# A helical minibinder against an ArsR-type helix-turn-helix protein

## The starting design and its pose

The starting design was a 64-residue minibinder that laid its second and third helices against an HTH arsR-type domain-containing protein from an Acidobacteriota bacterium. All structures and outcomes described here came from computational prediction, and none was confirmed by experiment.

Target sequence: MHENESTAHKVGSSLNAHQRAAAFPARERPTRVHNVRRKTTLKRPRPAGAAETAKAENRICEMQVRICKALANTTRLRMLDLLGKKAYTVSGLQAELGVPLANVSVQLATLRSAGVVVTEKKGRQVYCSLALPEVRQACHFIRQVLKAQVRKTQSLHI

Starting binder sequence: MSKKEKFLEEFKEFAKEAGEKGEEKMEEFAQKLIDEYKKEGEDSMDDFEEFVMDMEEIFAEAFD

Predicted complex (target, then binder):
Amino acid sequence: MHENESTAHKVGSSLNAHQRAAAFPARERPTRVHNVRRKTTLKRPRPAGAAETAKAENRICEMQVRICKALANTTRLRMLDLLGKKAYTVSGLQAELGVPLANVSVQLATLRSAGVVVTEKKGRQVYCSLALPEVRQACHFIRQVLKAQVRKTQSLHI
Amino acid sequence: MSKKEKFLEEFKEFAKEAGEKGEEKMEEFAQKLIDEYKKEGEDSMDDFEEFVMDMEEIFAEAFD
Repeated sequence: MHENESTAHKVGSSLNAHQRAAAFPARERPTRVHNVRRKTTLKRPRPAGAAETAKAENRICEMQVRICKALANTTRLRMLDLLGKKAYTVSGLQAELGVPLANVSVQLATLRSAGVVVTEKKGRQVYCSLALPEVRQACHFIRQVLKAQVRKTQSLHI
Repeated sequence: MSKKEKFLEEFKEFAKEAGEKGEEKMEEFAQKLIDEYKKEGEDSMDDFEEFVMDMEEIFAEAFD
């Protein structure tokens, strides 16, 4: 044994920006603070124009696509199901999933990049968990869509 | 340089070369390094898991 965990811990000490990106920075619309309009004016505030509103909607959809892409993988969906029950170490995830550790690592990085999973250091161990309870709900509703599709197909086979 | 640091540096250099197009190649190389790390002498379970999570950070940086 060459080195203790403290040295390697220092190399990766800062959390990845992806973990913090779960709090999407563009939620706040600019308030036009640089407009030097006199707040003392009696003019009515103007509503945002149609182009500005459409641009904001497109940005939201782009953020949604990143989350949807993170969910669009069988191993990642199985991972999210496990993480919905409790936090796991990477070895714990590997034991449940039965895939190579490098694959667990790759899929975990993808989920963290999309802001749906976070990691927490507890001593020398790193635990993975869902970033938000809404992630579990989303996965659940995708399964409900599948169940509804199956029921519809079965009724079509009368 | 520690054993762990040598393996992680090798992975970082590979990741620079592979870029995003090389995700499959990065995974294969990472697994090779994981296997080699384990073979050269087992550290504690905590040391091994930290190594794998340090690789996860390198994957995450490569995706950006």

From the binder's helix 2, Glu27, Gln31 and Ile34 met the target helix around Leu101, Ala102 and Asn103. From helix 3, Phe48, Val52 and Met53 covered a hydrophobic patch formed by target Val90, Leu101, Leu108 and Val126. Acidic binder residues bordered this patch, reaching target Ser91, Arg112, Lys121 and Arg124. Each trial made one or more substitutions in the current lead, the best binder up to that point, and was compared with it.

## The hydrophobic patch and its borders

Trial 1 made E50K, reversing the charge of a helix 3 glutamate that formed a salt bridge with target Lys121. The variant ranked worse. It could not be placed reliably on the target, plausibly because an attraction had become a repulsion between two lysines.

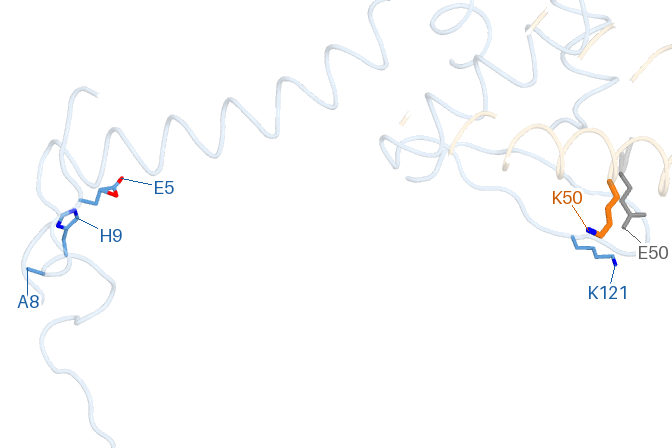
E50K near target Lys121, with the old side chain in gray, the new one in orange and target residues in blue. Each close-up shows one of several predicted models, with close polar atoms joined by dashes; the discussion ignores those that don't recur across predictions.

In trial 2, V52F enlarged a helix 3 valine that rested against target Val90 and Leu101. The calculation strongly disfavored it. No dependable binding pose emerged, which suggested that an aromatic ring was too bulky for this part of the patch.

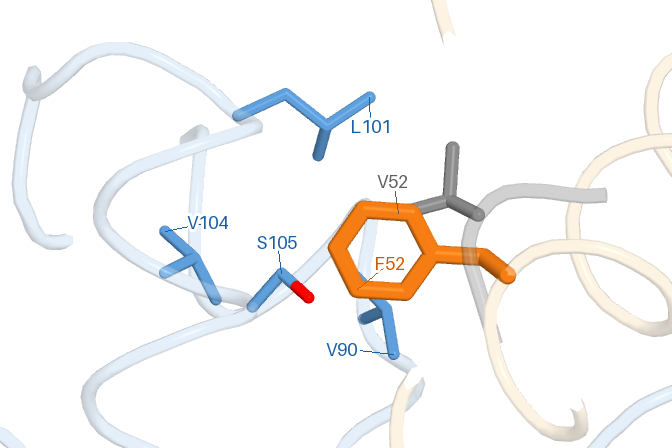
V52F among target Val90, Leu101, Val104 and Ser105.

Trial 3 combined A30M in helix 2 with M53I, E56Q and F59Y in helix 3. Binder Ala30 had only grazed target Ala102, Met53 had contacted Val90, Leu108 and Val126, and Phe59 had lain against Ser105 and Val106. Binder Glu56 had touched target Ser105, Leu108 and Ala109 and formed a salt bridge with Arg112. The combination was predicted to bind more tightly and became the current lead.

In a shifted pose, binder Met30 settled against target Ala102, Ile53 retained Val90 and Val126, and Tyr59 covered Val106 and Ala109. Binder Gln56 stayed beside target Ser105 and Ala109 and hydrogen-bonded to Arg112. A better nonpolar fit may have contributed, but no single substitution could be credited.

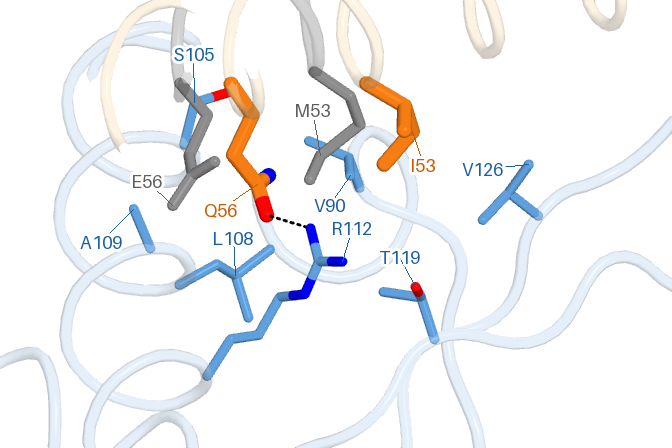
E56Q and M53I with target Val90, Ser105, Leu108, Ala109, Arg112 and Val126.

## Along helix 2

Trial 4, E23D, shortened a glutamate that had originally touched target Val106 but had no persistent partner in the current lead. The result was a poorer predicted binder. Aspartate likewise made no lasting contact, so the interface offered no explanation.

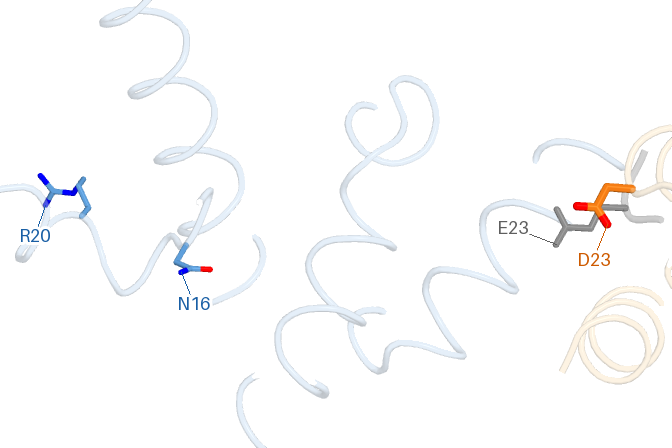
E23D with target Asn16 and Arg20.

In trial 5, I34P replaced an isoleucine lying against target Leu101 and Ala102. This variant ranked far worse, and its position on the target was uncertain. Proline lacks the backbone amide hydrogen that a helix relies on, so it probably distorted helix 2 as well as removing a hydrophobic contact.

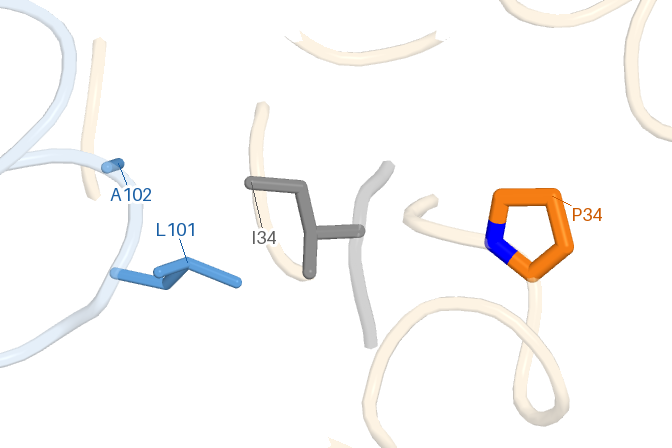
I34P, overlaid on the earlier pose, beside target Leu101 and Ala102.

## Helix 3 near target Val90 and Ser91

Trial 6 introduced E49K where the binder's glutamate hydrogen-bonded to both the backbone and the side chain of target Ser91. Binding was predicted to be much weaker, and no trustworthy pose was found. A carboxylate can accept hydrogen bonds from a backbone amide and a hydroxyl, whereas charged lysine can only donate them, so this anchor was presumably lost.

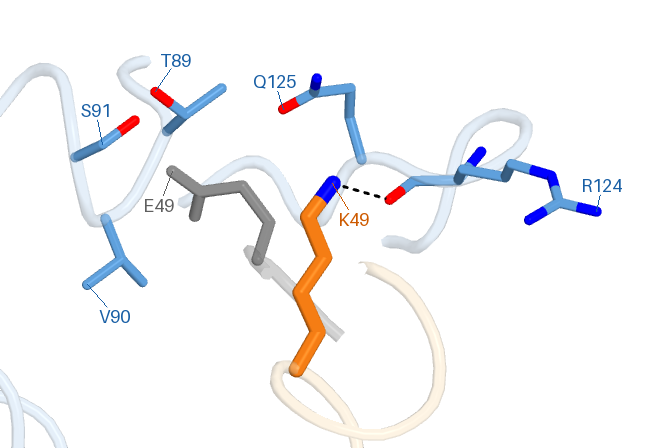
E49K near target Thr89, Val90 and Ser91.

Trial 7 repeated V52F in the current lead, where the valine leaned on target Leu101. Once more it ranked far worse and yielded no reliable pose. The shifted interface apparently had no more room for a ring than the original.

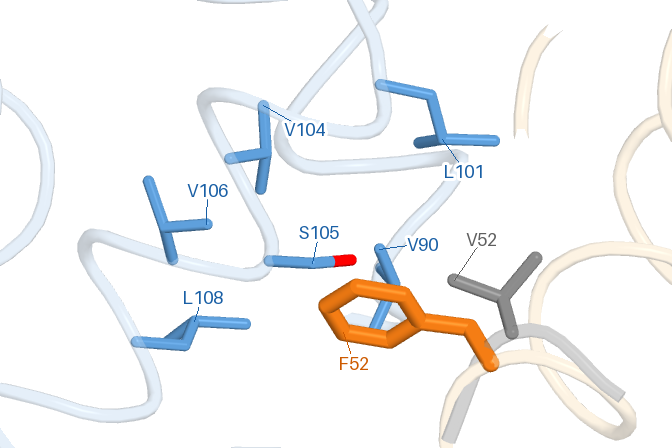
V52F, overlaid on the earlier pose, with target Val90, Leu101 and Ser105.

## The C-terminal end of helix 3

Trial 8 made F63H at a phenylalanine that had initially touched target Val106 but no longer held a stable contact. The variant underperformed in silico. Histidine found no steady partner either, leaving the result unexplained by contacts.

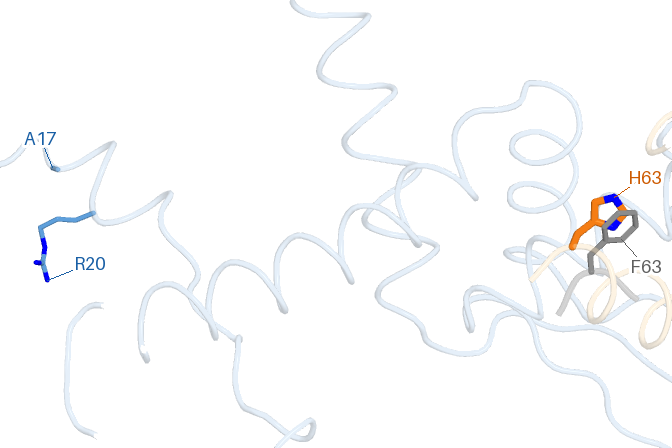
F63H with target Ala17 and Arg20.

Trial 9, F63D, put a charge in place of the same unpartnered ring. It ranked far worse, again without a consistent target contact. Both results would fit a role for Phe63 in the binder's own stability, since aspartate is more polar than histidine and poorly suited to a helix's C-terminal end.

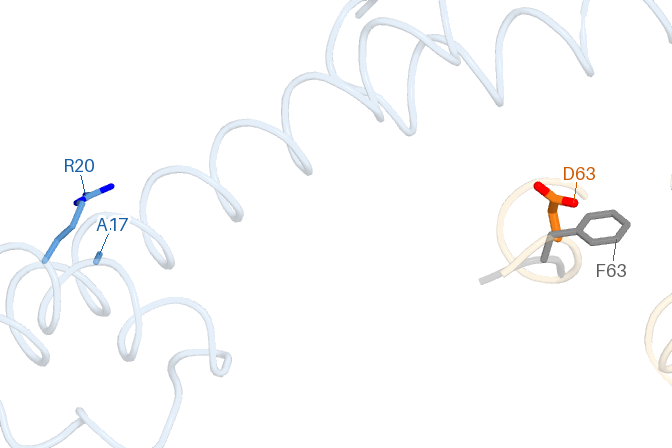
F63D with target Ala17 and Arg20.

In trial 10, A60I enlarged an alanine that only brushed target Ala109. The calculation favored it, and it was carried forward. Binder Ile60 reached target Ala109, Arg112 and Ser113, probably covering surface that a methyl group had left open. Elsewhere, binder Gln56 gained a hydrogen bond to target Ser105, while target Leu101 lost its backbone hydrogen bond with binder Gln31 and its close contact with binder Val52.

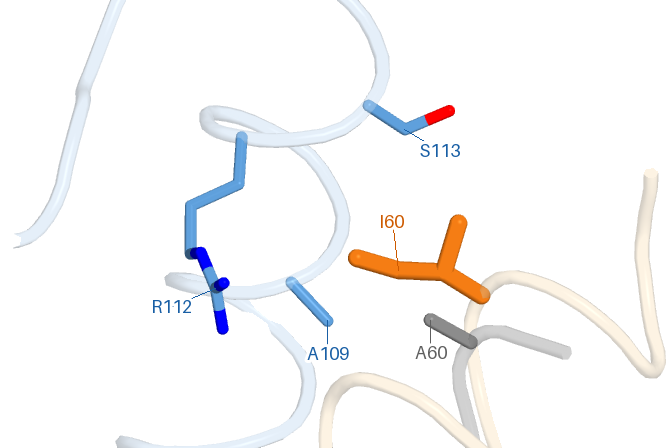
A60I beside target Ala109, Arg112 and Ser113.

## Across the binding face of helix 3

Trial 11 combined E49D, V52Y, E57D and D64N. Binder Glu49 had hydrogen-bonded to target Ser91 and the Val90 backbone, and Glu57 had paired with Arg112. Binder Val52 had lightly touched target Val90, Leu101 and Ser105, as the terminal Asp64 had Ser113. Together the substitutions gave a much poorer predicted binder.

Binder Asp49 kept the bonds to target Ser91 and touched Thr89 but lost the Val90 bond, while Tyr52 pressed against Val90 and Leu101. Binder Asp57 and Asn64 preserved the earlier contacts. Given the V52F results, the ring at position 52 was a likely cause, although it was not isolated.

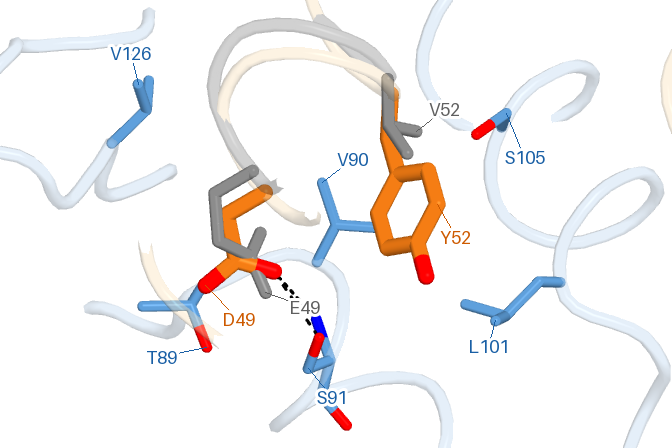
E49D and V52Y with target Thr89, Val90, Ser91 and Leu101.

Trial 12, I60L, exchanged the isoleucine over target Ala109, Arg112 and Ser113 for its isomer. The variant was predicted to bind more weakly. Leucine reached the same residues, but binder Gln56 no longer nestled against target Ser105, and binder Gln31 regained its bond to the Leu101 backbone. Side-chain shape therefore seemed to matter here in addition to hydrophobicity.

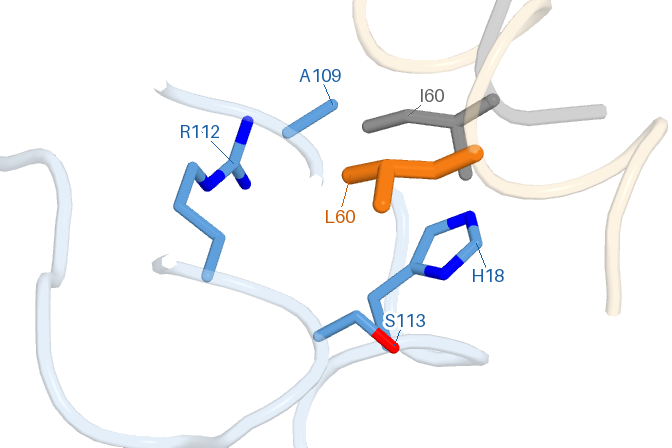
I60L beside target Ala109, Arg112 and Ser113.

In trial 13, E50Y replaced the glutamate paired with target Lys121. It underperformed by a wide margin in silico. The tyrosine lay against target Lys121, Arg124 and Val126 and hydrogen-bonded to the Gly123 backbone. Other contacts appeared, including a salt bridge from binder Glu23 to target Arg76, but binder Gln31 and Glu49 lost their bonds to the backbones of target Ala102 and Val90. As with E50K, losing the Lys121 salt bridge appeared costly, and the added contacts did not compensate.

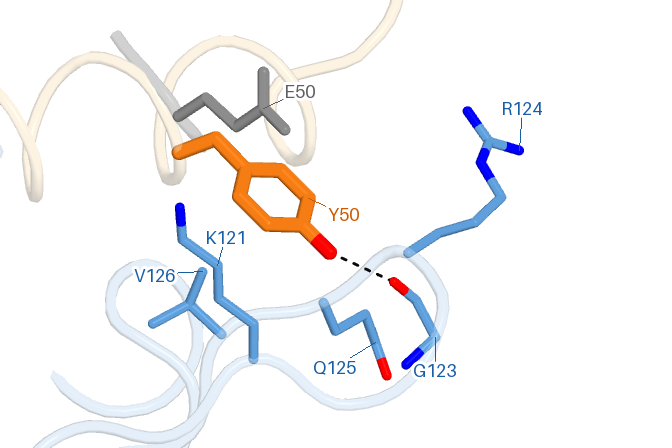
E50Y with target Lys121, Gly123, Arg124 and Val126, the earlier binder overlaid on the new pose.

## Around target Arg112 and its helix

Trial 14 made E27D, I53M, E57N and I60V together. Binder Glu27 had contacted target Ala102 and Val106 and hydrogen-bonded to Asn103, and Ile53 had covered Val90 and Val126. Binder Glu57 had paired with target Arg112, which Ile60 also touched along with Ala109 and Ser113. The set was strongly disfavored by the calculation and produced no credible pose. Shortening three contacting side chains and removing the charge facing Arg112 could each have contributed.

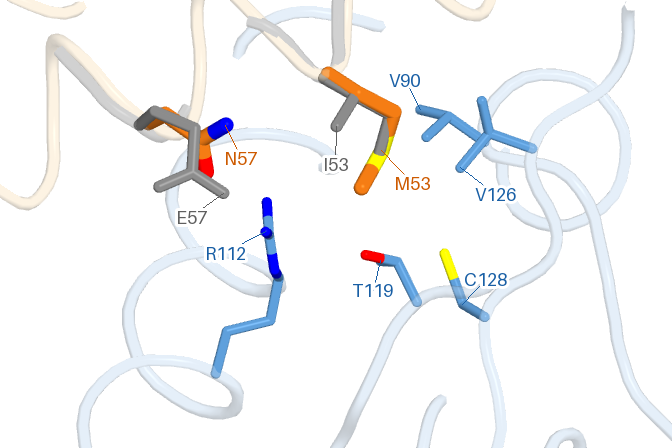
I53M and E57N, overlaid on the earlier pose, with target Val90, Arg112 and Val126.

Trial 15 tested E57D alone, shortening the acid paired with target Arg112. The variant ranked better and became the current lead. The salt bridge persisted, so the contacts did not explain the gain, although a shorter side chain may lose less flexibility on binding. The result also suggested that E57D had not caused the decline in trial 11.

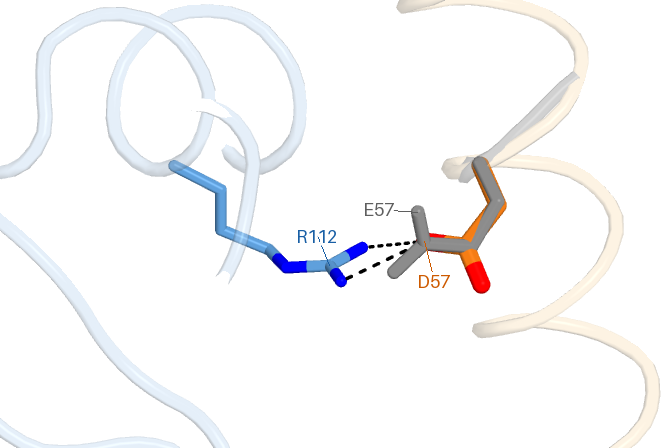
E57D beside target Arg112, the earlier binder overlaid on the new pose.

Trial 16 combined Q31E, Q56E, D57E and I60R. Binder Gln31 had hydrogen-bonded to the backbone of target Ala102, and Gln56 to Ser105 and Arg112. Binder Asp57 had paired with that arginine, and Ile60 had covered it along with Ala109 and Ser113. The variant was predicted to bind far more weakly.

Binder Glu56 and Glu57 both formed salt bridges with target Arg112, but Arg60 brought a like charge close to it. Binder Glu31 lacked the backbone bond, and losses elsewhere included the salt bridge from binder Asp46 to target Arg124. Repulsion, lost polar contacts and the reversal of E57D were all plausible contributors.

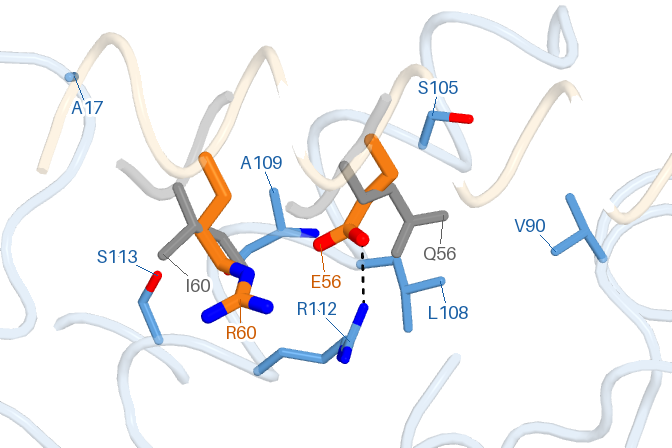
Q56E and I60R with target Ser105, Ala109, Arg112 and Ser113.

In trial 17, Y59K replaced the helix 3 tyrosine lying across target Val106 and Ala109. It ranked far worse. Lysine merely skimmed those residues and Thr110, while binder Met30 lost its contact with target Ala102, and binder Glu49 and Val52 lost theirs with Val90. The broad ring had probably helped to seat the whole binder.

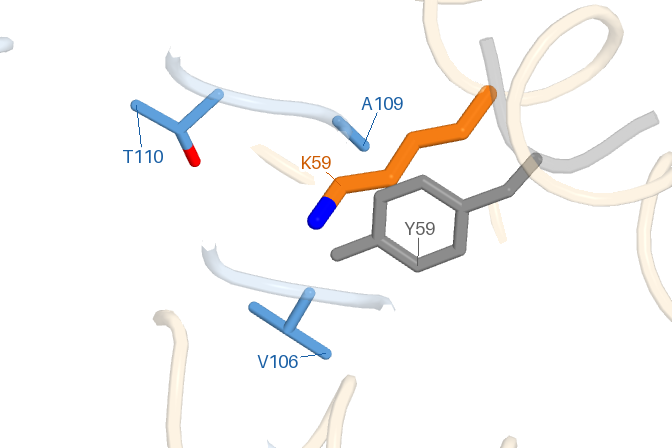
Y59K near target Val106, Ala109 and Thr110.

## The interface as a whole

The best design was that of trial 15, which carried A30M, M53I, E56Q, E57D, F59Y and A60I. It ranked far better than the starting design, and its interface was predicted with confidence.

Final binder sequence: MSKKEKFLEEFKEFAKEAGEKGEEKMEEFMQKLIDEYKKEGEDSMDDFEEFVIDMQDIYIEAFD

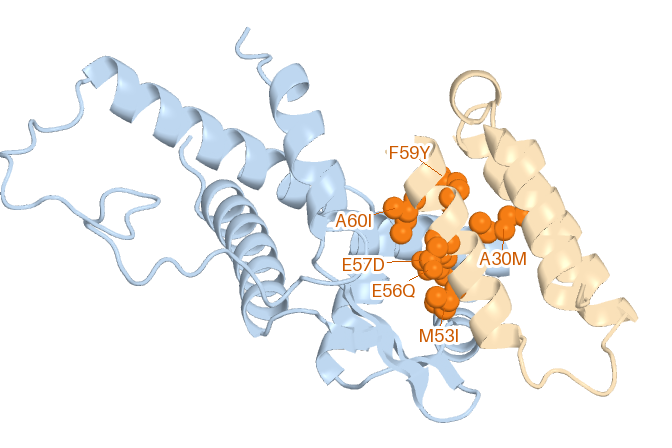
The final complex, with the target in pale blue, the binder in pale orange and side chains that differ from the start as orange spheres.

The predictions favored a hydrophobic center of binder Ile34, Phe48, Val52 and Ile53 over target Val90, Leu101 and Val126, with position 52 kept small. Binder Met30, Tyr59 and Ile60 extended this surface along the target helix from Ala102 to Ser113. Isoleucine was preferred to alanine and leucine at position 60, and tyrosine to lysine at 59, although the substitutions retained at 30, 53, 56 and 59 showed their gain only as a group.

Around this center, the predictions favored binder acids with specific target partners: Glu49 for Ser91 and the Val90 backbone, Glu50 for Lys121, and Asp57 for Arg112. Binder Glu27, Gln31, Asp46 and Gln56 completed the polar contacts. The calculation disfavored an aromatic ring at binder position 52, proline at 34, lysine at 49, 50 or 59, tyrosine at 50 and, less certainly, arginine at 60. It also favored keeping binder Glu23 and Phe63, even though neither held a steady contact with the target.